User: The target is the TfoX N-terminal domain-containing protein from Sporolactobacillus. Its sequence is: MDWEKADRNLGEYLGTLVADYACKKKLMFGAAVYFVNDNMWTGVKGKIVFLRLSENDRLTIQTESDEIRPFEPAPGRFMKEYVEVPESKLADDAFARKWLDISYSYVKSLPPKVKKEKKAPSKSKKQN
The starting binder, a small protein of 88 residues, is: DEEEELLEEMLEEIEEFLDEEEKEELRRYLELFKENGVKPSIIISYIFYLYIKGMAEYGGDDEKVAKLSVRFLKEMWEDYKELIEEEQ

Folding the sequences together gives this model.
């Protein structure tokens, strides 16, 4: 199974869906990845969106759709807290917005992932 | 050859955060994989996995994740090496 560059149109679409949420966008090998309080939330890989969900919500979304699978960023390597949502399911705006909301609420409830320790020697302090 | 260009682009992004010794170490283990018949597409997949796993674990700290990716790649090579030696 070959790695694919993130689909440009899917990246733009996900960007429109998350625009009103408080989150930070990072590019990772050209792919958009979004963080909430430094917890990884959602992003694009190839023609899927990975989405972080609670254990119960992962069970629910997979019961609602056979197309939702555990996130497998490399062959045989899974990230248990995430599901893969195919582009075709995200095209259903109501489905996409519902599950992004559920996911966001969950990820927002998590403790901040990283306490930002000082990395000397930054000449510019970006504390504001 | 397109896959090798993609791999080089990925490496350059990671190497932005590495010192010269770390860059040499990264390239050494990638070369060892290649010398043992591992396709660039597979190498790319595992680099992506290591990086996104690190980004999730360390809150998007690019420098930390890049440095950890070198260590993880070394560990993956050591595990792979043991596997192919057992098959011989």
């Amino acid at each position: 199974m070959d790695w694919e560059k993130a689909d440009r149109n899917l990246g733009e679409y996900l960007g429109t869906l998350v625009a009103d949420y408080a989150c930070k966008k990072k590019l990772m090998f050209g792919a958009a990845v979004y963080f909430v309080n430094d917890n990884m939330w959602t992003g694009v890989k190839g023609k899927i969106v990975f989405l972080r969900l609670s254990e119960n919500d992962r069970l629910t979304i997979q019961t609602e759709s056979d197309e939702i699978r555990p996130f497998e960023p490399a062959p045989g390597r899974f990230m248990k807290e995430y599901v893969e949502v195919p582009e075709s399911k995200l095209a259903d705006d109501a489905f996409a917005r519902k599950w992004l909301d559920i996911s966001y609420s969950y990820v927002k409830s998590l403790p901040p992932k990283v306490k930002k320790e000082k990395k000397a020697p930054s000449k510019s302090k970006k504390q504001n | 050859d397109e896959e090798e260009e993609l791999l080089e682009e990925m490496l350059e992004e990671i190497e932005e955060f590495l010192d010269e010794e770390e860059k040499e170490e990264l390239r050494r283990y990638l070369e060892l994989f290649k010398e043992n018949g591992v396709k660039p597409s597979i190498i790319i997949s595992y680099i992506f996995y290591l990086y996104i796993k690190g980004m999730a674990e360390y809150g998007g700290d690019d420098e930390k994740v890049a440095k950890l990716s070198v260590r993880f790649l070394k560990e993956m090579w050591e595990d792979y090496k043991e596997l192919i030696e057992e098959e011989q």
Every structure and every outcome we discuss is computed by prediction, not measured in a laboratory. Start with Ile52→Met plus Asp61→Ser. Binder Ile52, on helix 3, lies against the target's Met28, Met40, Phe50, Phe71 and Pro73. Binder Asp61, in the loop before helix 4, has no steady target contact. Tell me whether this variant gains or loses affinity for the target.

Model: It is predicted to lose affinity, so the starting design remains the running best. Met52 still covers the target's Met28, Met40, Phe50 and Phe71 but no longer meets Pro73, and Ser61 touches nothing steadily. The longer, more flexible methionine may fill this greasy pocket less neatly, though the two changes are not separated.

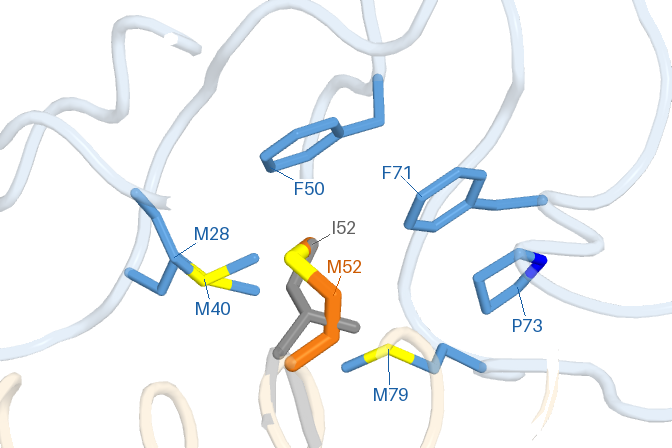
Ile52→Met, with the old side chain in gray, the new one in orange and the target's residues in blue, including Met28, Met40, Phe50, Phe71 and Pro73. These views use one predicted model apiece and draw its polar contacts as dashes; the discussion ignores those that don't recur across predictions.

User: Next, Ile44→Met with Tyr46→Phe, both on helix 3. Binder Ile44 rests on the target's Trp3, and binder Tyr46 on the target's Ala74. Does this pair hurt the binder's binding?

Model: No, predicted binding is essentially unchanged, and the running best stays as it was. Met44 keeps its place on the target's Trp3, while Phe46 moves over to the target's Arg77. On helix 1, binder Leu6 loses its contact with Trp3. One greasy side chain replaces another at 44, and Phe46 stays aromatic, which probably explains the small effect.

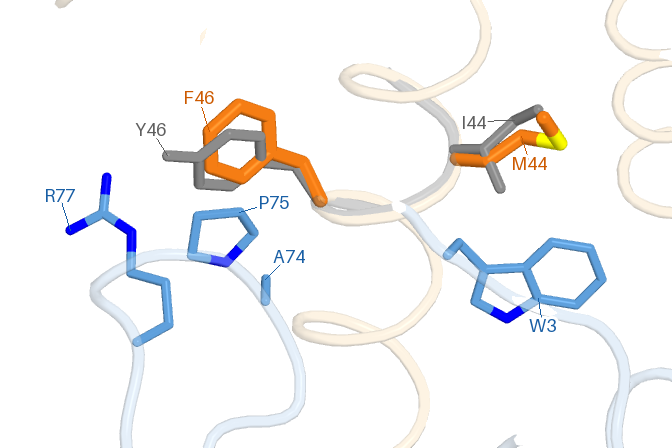
Ile44→Met and Tyr46→Phe beside the target's Trp3, Ala74, Pro75 and Arg77.

User: Now the loop after helix 3: Gly59→Val and Gly60→Trp. Binder Gly59 only grazes the target's Phe35, Asp38, Lys113 and Val114. Binder Gly60 makes a hydrogen bond from its own backbone to the target's Lys26. Is binding to the target enhanced by this variant?

Model: No, it is predicted to be diminished, and the change is not kept. Val59 brushes only the target's Val114 and Lys116, and Trp60 has no steady contact, so the bond to Lys26 is gone. Binder Phe48 also leaves the target's Met28, although the backbone of binder Ala56 now bonds to Lys113. The likely reason is size: two bulky side chains enter a loop that had none.

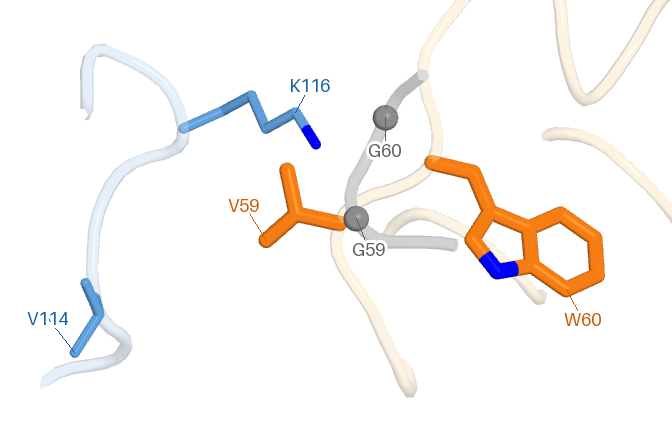
Gly59→Val and Gly60→Trp near the target's Val114 and Lys116, with the old binder laid onto the new pose.

User: Consider Ile44→Phe with Gly59→His. In the running best, binder Ile44 sits on the target's Trp3, and binder Gly59 just grazes Phe35, Asp38, Lys113 and Val114. I would be grateful to learn whether this variant is expected to keep, gain or lose binding to the target.

Model: It is expected to lose binding, so the running best stands. Phe44 still covers the target's Trp3. His59 hydrogen-bonds to the backbone of the target's Asp38 and lies against Asp38 and Lys113. On paper that is more contact than before, so the contacts don't account for the loss, nor do they show which change is responsible.

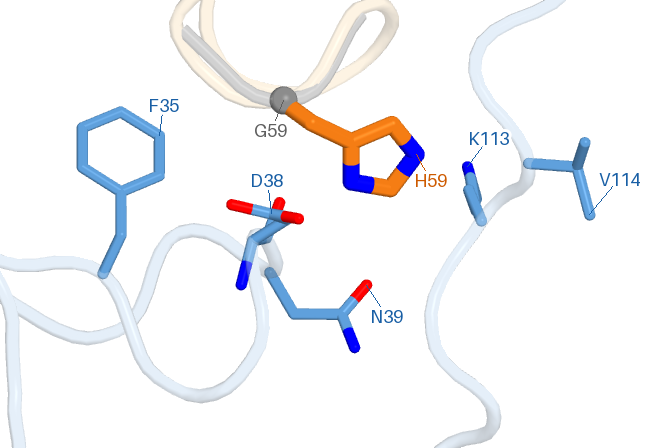
Gly59→His near the target's Phe35, Asp38, Asn39, Lys113 and Val114.

User: Then Phe48→Asp with Gly59→Tyr. Binder Phe48, on helix 3, is in contact with the target's Trp3, Met28, Lys45 and Pro73; binder Gly59 has its usual light touch. Does this variant reduce the binder's affinity for the target?

Model: Yes, predicted affinity seems to decrease, and the running best is retained. Asp48 forms a salt bridge with the target's Lys45 and a hydrogen bond to Trp3, but gives up Met28 and Pro73. Tyr59 lies on the target's Lys113, and binder Met55 loses Phe35. A likely cause is that a small charged side chain replaces a large aromatic one on a mostly greasy surface, though Tyr59 may contribute.

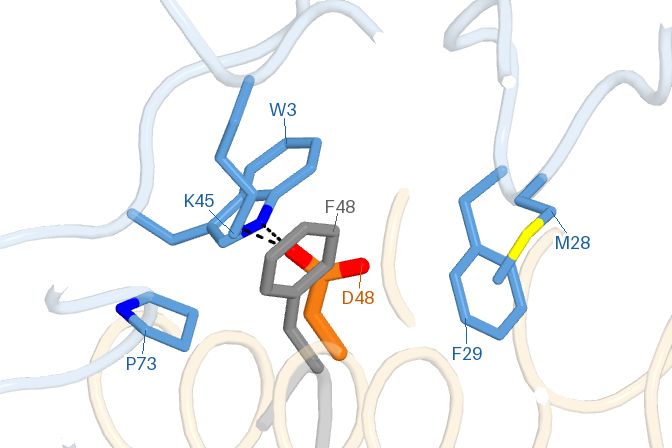
Phe48→Asp among the target's Trp3, Met28, Phe29, Lys45 and Pro73.

User: Take Tyr49→Gln and Ala56→Ile, both on helix 3. Binder Tyr49 contacts the target's Pro73, Ala74 and Arg77, and binder Ala56 contacts Met40. Would they help or hurt the interaction with the target?

Model: Hurt, according to the prediction; the running best does not change. Gln49 still meets the same three target residues. Ile56 reaches Met40, Met79 and Tyr82, and its backbone bonds to Lys113. Meanwhile, on helix 1, binder Leu6 and Glu9 both lose the target's Lys5. Perhaps the bulkier isoleucine crowds the interface, but the loss of an aromatic ring at 49 could matter too.

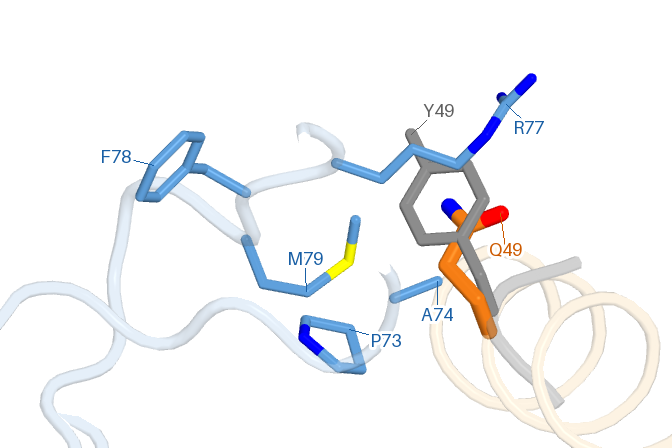
Tyr49→Gln near the target's Pro73, Ala74, Arg77, Phe78 and Met79.

User: On to Glu9→Met on helix 1 with Ile44→Leu on helix 3. Binder Glu9 holds a salt bridge with the target's Lys5, and binder Ile44 covers Trp3. Tell me whether this variant gains or loses affinity for the target.

Model: Neither; predicted affinity is unchanged, and the running best carries on. Met9 has only faint contact with the target's Trp3, Lys5 and Phe29, while Leu44 still covers Trp3. The salt bridge disappears without a visible penalty, which suggests that it contributes little here.

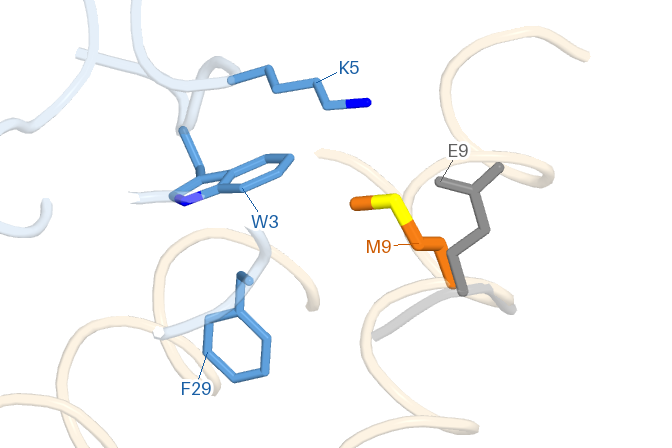
Glu9→Met near the target's Trp3, Lys5 and Phe29.

User: What about Leu6→Met on helix 1 with Glu57→Gln near the end of helix 3? Binder Leu6 lies against the target's Trp3 and Lys5, and binder Glu57 only skims Lys113. Does the variant hurt the binder's binding?

Model: No, modelled binding is essentially unchanged, and the running best remains in place. Met6 keeps the target's Trp3 but drops Lys5, and Gln57 skims Lys113 just as the glutamate did. Met6 is still a greasy side chain on Trp3, which probably explains why so little changes.

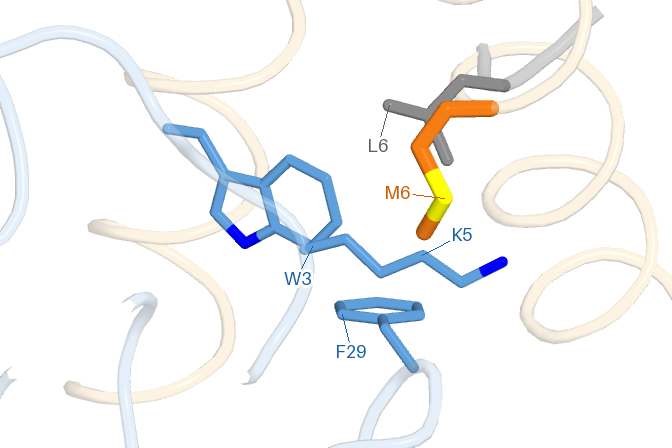
Leu6→Met near the target's Trp3, Lys5 and Phe29.

User: Now two helix 1 changes, Glu9→Lys and Glu13→Ser. Binder Glu9 has the salt bridge with the target's Lys5. Binder Glu13 lies against Phe29 and hydrogen-bonds to that residue's backbone. Is binding to the target enhanced by this variant?

Model: No, it is predicted to be essentially unaltered, so nothing is carried forward. Lys9 has no steady contact, as expected when a positive charge faces the target's positive Lys5. Ser13 still touches Phe29 but loses the hydrogen bond, and binder Leu6 leaves Lys5. Neither polar link looks essential in this prediction.

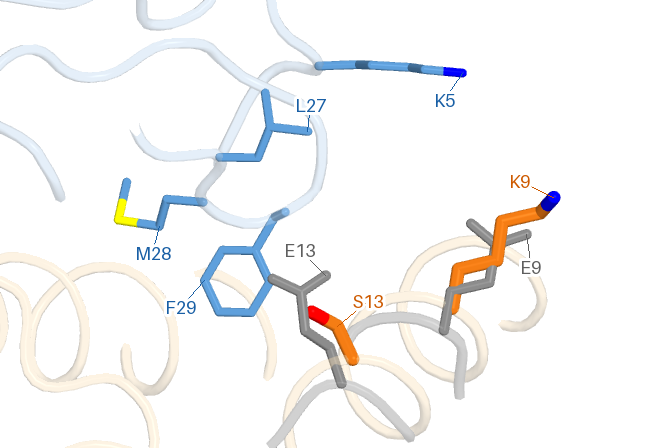
Glu9→Lys and Glu13→Ser near the target's Lys5, Leu27, Met28 and Phe29.

User: Try Leu6→Glu on helix 1 with Leu32→Val on helix 2. Binder Leu6 touches the target's Trp3 and Lys5, while binder Leu32 has no steady contact with the target. I would be grateful to learn whether this variant is expected to keep, gain or lose binding to the target.

Model: It is expected to keep it, and the running best is the same as before. Glu6 hydrogen-bonds to the target's Trp3 and lies along Lys5, whose charge is opposite to its own. Val32 stays away from the target. Position 6 therefore seems to accept a charged side chain as well as a greasy one, probably because polar contacts are available there.

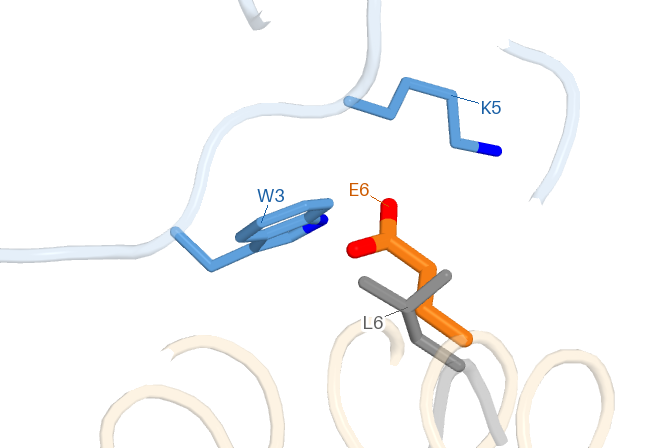
Leu6→Glu near the target's Trp3 and Lys5.

User: Return to helix 3 for Ile44→Met with Lys53→Leu. Binder Ile44 covers the target's Trp3, and binder Lys53 has a marginal contact with Met79. Does this variant reduce the binder's affinity for the target?

Model: No, predicted affinity seems steady, and the running best is not replaced. Met44 stays on the target's Trp3, and Leu53 now sits firmly against Met79. That added greasy contact brings no visible benefit, and the contacts don't say why.

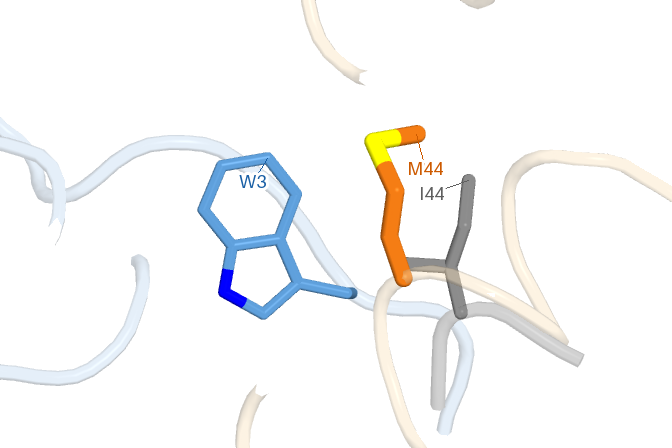
Ile44→Met beside the target's Trp3.

User: Another helix 1 pair: Glu9→Asp and Glu13→His. Again, binder Glu9 is salt-bridged to the target's Lys5, and binder Glu13 touches Phe29 and hydrogen-bonds to its backbone. Would they help or hurt the interaction with the target?

Model: Neither, really, by the prediction, and the running best is kept. Asp9 carries the same charge on a shorter side chain and makes no steady contact, so it may simply fall short of Lys5. His13 keeps its place against Phe29 without the hydrogen bond.

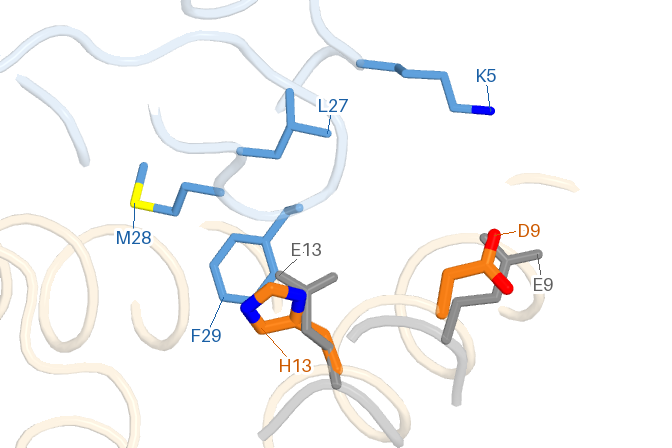
Glu9→Asp and Glu13→His near the target's Lys5, Leu27, Met28 and Phe29.

User: Next comes Lys53→Ile on helix 3 with Gly59→Glu in the loop. Binder Lys53 is at the edge of the target's Met79, and binder Gly59 lightly meets Phe35, Asp38, Lys113 and Val114. Tell me whether the variant gains or loses affinity for the target.

Model: It is predicted to lose affinity, so the running best holds. Ile53 settles on the target's Met79. Glu59 gains a salt bridge with Lys24 and contact with Phe35, but its negative charge comes close to that of Asp38. That repulsion may offset the gains, though the effect of Ile53 is not separated out.

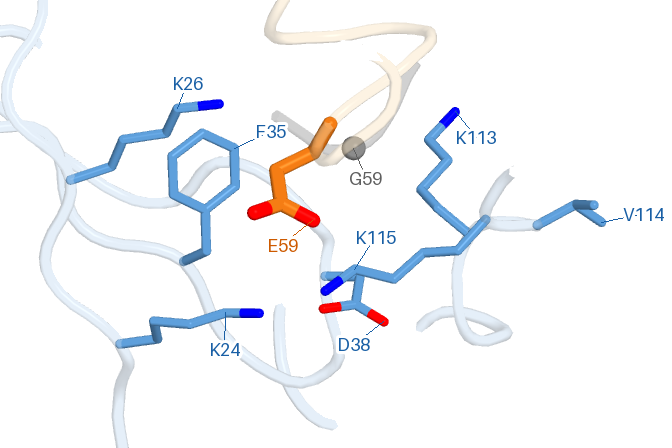
Gly59→Glu near the target's Lys24, Lys26, Phe35, Asp38, Lys113, Val114 and Lys115.

User: Consider Met55→Val and Glu57→Trp, late in helix 3. Binder Met55 reaches the target's Lys26 and Phe35, and binder Glu57 has a slight contact with Lys113. Does this variant hurt the binder's binding?

Model: Yes, it is predicted to hurt binding, and the running best stays. Val55 touches the target's Met28 and Phe35 but not Lys26. The backbone of Trp57 bonds to Lys113, and binder Phe48 loses Met28. The shorter valine probably covers less of the target than methionine did, but the bulky tryptophan could equally be involved.

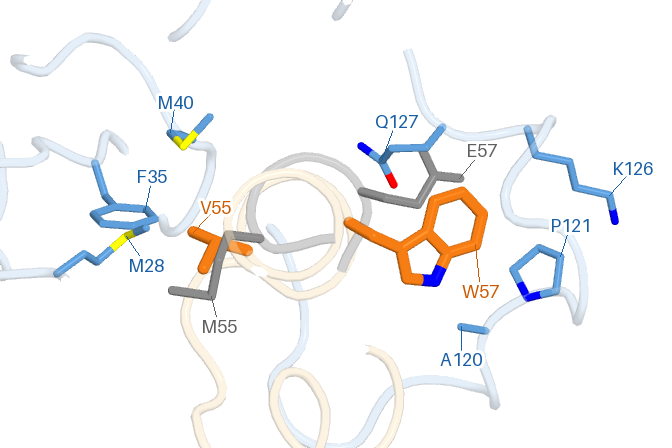
Met55→Val and Glu57→Trp, with the target's Met28, Phe35, Met40, Ala120, Pro121, Lys126 and Gln127.

User: Now Phe48→Leu with Lys53→Leu. Binder Phe48 spans the target's Trp3, Met28, Lys45 and Pro73, while binder Lys53 is just within reach of Met79. Is binding to the target enhanced by this variant?

Model: No, the prediction has it diminished, and the change is dropped. Leu48 contacts the target's Trp3, Met28 and Phe29 but loses Lys45 and Pro73. Leu53 sits on Met79, and binder Ile52 lets go of Phe50 and Pro73. Leu53 appeared earlier in a variant with unchanged binding, so the smaller, non-aromatic side chain at 48 is the likelier cause, though not a proven one.

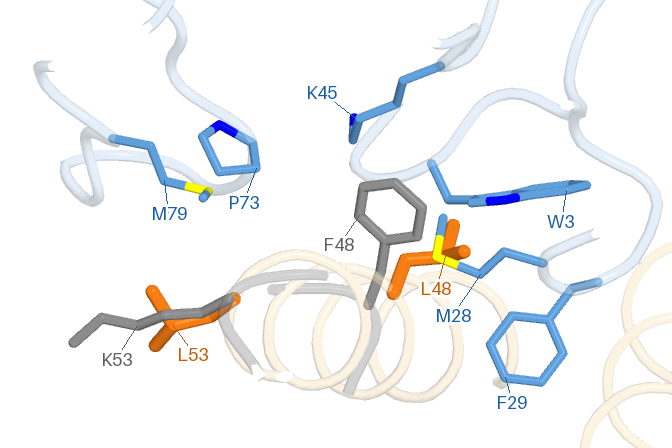
Phe48→Leu and Lys53→Leu near the target's Trp3, Met28, Phe29, Lys45, Pro73 and Met79.

User: Back on helix 1, take Leu6→Lys with Ile14→Leu. Binder Leu6 lies against the target's Trp3 and Lys5, and binder Ile14 against Phe29. I would be grateful to learn whether this variant is expected to keep, gain or lose binding to the target.

Model: It is likely to gain binding, so this variant becomes the running best, with Lys6 and Leu14 carried forward. Lys6 stays on the target's Trp3 and adds a hydrogen bond to the backbone of Phe29; Leu14 remains on Phe29. Binder Glu9 loses its salt bridge with Lys5, and binder Glu3 is no longer close to the like-charged Asp2. The new polar link from Lys6 may help, but Leu14 was not tested apart from it.

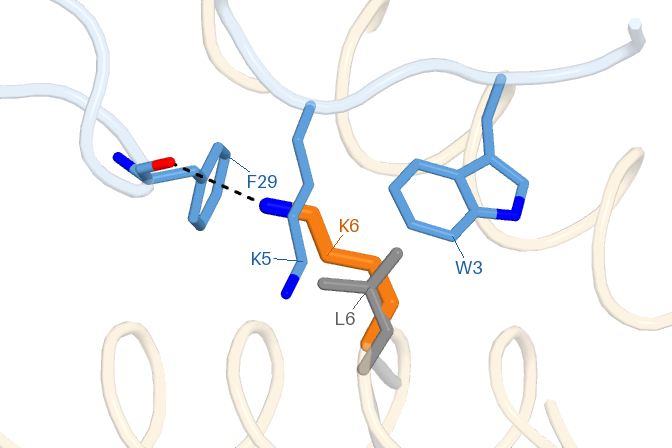
Leu6→Lys near the target's Trp3, Lys5 and Phe29.

User: Building on that, Phe48→Trp with Ala56→Asp. In this running best, binder Phe48 contacts the target's Lys45 and Pro73, and binder Ala56 contacts Met40. Does this variant reduce the binder's affinity for the target?

Model: Yes, predicted affinity seems to decrease, and the Lys6, Leu14 design remains the running best. Trp48 spreads over the target's Met28, Lys45, Phe50, Phe71 and Pro73. Asp56 touches Met40 and Met79, hydrogen-bonds to Tyr82 and pairs with Arg52, while its backbone bonds to Lys113. The contacts grow in number yet the prediction worsens, so they don't explain the result.

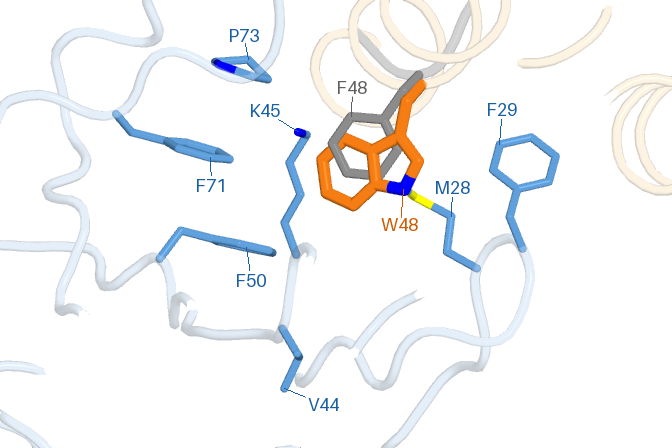
Phe48→Trp near the target's Met28, Phe29, Val44, Lys45, Phe50, Phe71 and Pro73.

User: Then Ile52→Ala with Lys53→Ser, neighbors on helix 3. Binder Ile52 now lies against the target's Met28, Met40, Phe50 and Phe71, and binder Lys53 has a weak contact with Met79. Would they help or hurt the interaction with the target?

Model: Help, according to the prediction; Ala52 and Ser53 join Lys6 and Leu14 in the new running best. Ala52 gives up all four of those target residues and touches Met79 instead, and Ser53 keeps the weak contact there. Elsewhere, binder Lys39 forms a salt bridge with the target's Asp2, Ser41 pairs backbone to backbone with Trp3, and Ile47 reaches Phe29. The smaller alanine may let the helix sit better, but which change matters is unresolved.

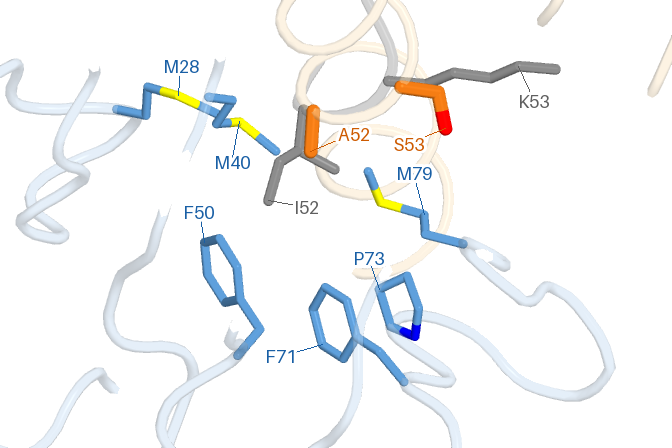
Ile52→Ala and Lys53→Ser near the target's Met28, Met40, Phe50, Phe71, Pro73 and Met79.

User: From that design, Met10→Glu on helix 1 with Asp61→Glu in the loop. Binder Met10 rests on the target's Phe29, and binder Asp61 slightly touches Lys115. Tell me whether this variant gains or loses affinity for the target.

Model: It is predicted to lose affinity, and the running best is unchanged. Glu10 still touches the target's Phe29, and Glu61 makes fuller contact with Lys115, but the backbone pairing between binder Ser41 and Trp3 is lost. A charged side chain is probably a poorer partner for the Phe29 ring than greasy methionine, though Glu61 came with it.

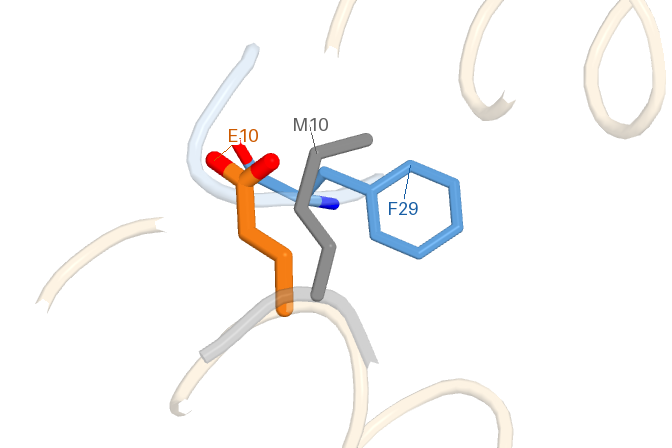
Met10→Glu beside the target's Phe29.

User: Which design is the overall best, and what does this target want from a binder?

Model: The overall best is the starting design with Leu6→Lys, Ile14→Leu, Ile52→Ala and Lys53→Ser, and its binding is predicted to be far better than the start's. Its sequence is: DEEEEKLEEMLEELEEFLDEEEKEELRRYLELFKENGVKPSIIISYIFYLYASGMAEYGGDDEKVAKLSVRFLKEMWEDYKELIEEEQ

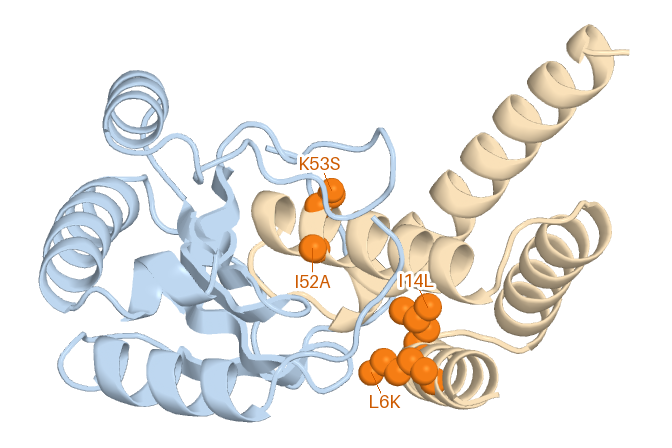
The whole final complex, with the target in pale blue, the binder in pale orange and the side chains that differ from the start as orange spheres.

On helix 1, the predictions favor side chains that suit the target's Trp3 and Phe29. Position 6 tolerates Leu, Met or Glu, and Lys appears in a variant that gains. Positions 10 and 14 lie on Phe29 and hold greasy residues in the final design; a charge at 10 is best avoided, with the doubt that it was tried only alongside another change. Positions 9 and 13 are forgiving, and the salt bridge from Glu9 to the target's Lys5 seems dispensable.

On helix 3, position 44 needs a greasy side chain for Trp3, and Ile, Met and Leu look interchangeable. Position 48 favors Phe: Asp, Leu and Trp all appear in losing variants, each with a partner change. Keeping Tyr49, Met55 and the small Ala56 is the cautious choice, since changes there came only in losing pairs. Position 52 seems to prefer small Ala to long Met, even though Ala touches less of the target. Around these, the final design places Ser41 and Lys39 at the target's Asp2, and Ser45 at the backbone of Trp3.

In the loop, glycine at 59 is favored. Val, His, Tyr and Glu all came with predicted losses, although never alone. Gly60 is also worth keeping, with the same caution, and Asp62 supplies a negative charge for the target's Lys26.

The broader lesson is that more contacts do not guarantee better predicted binding. The predictions favor greasy and aromatic side chains where the target is greasy, small residues where helix 3 sits close, and polar groups where they can reach a partner. They count against bulk in the glycine loop and against charge placed on greasy patches.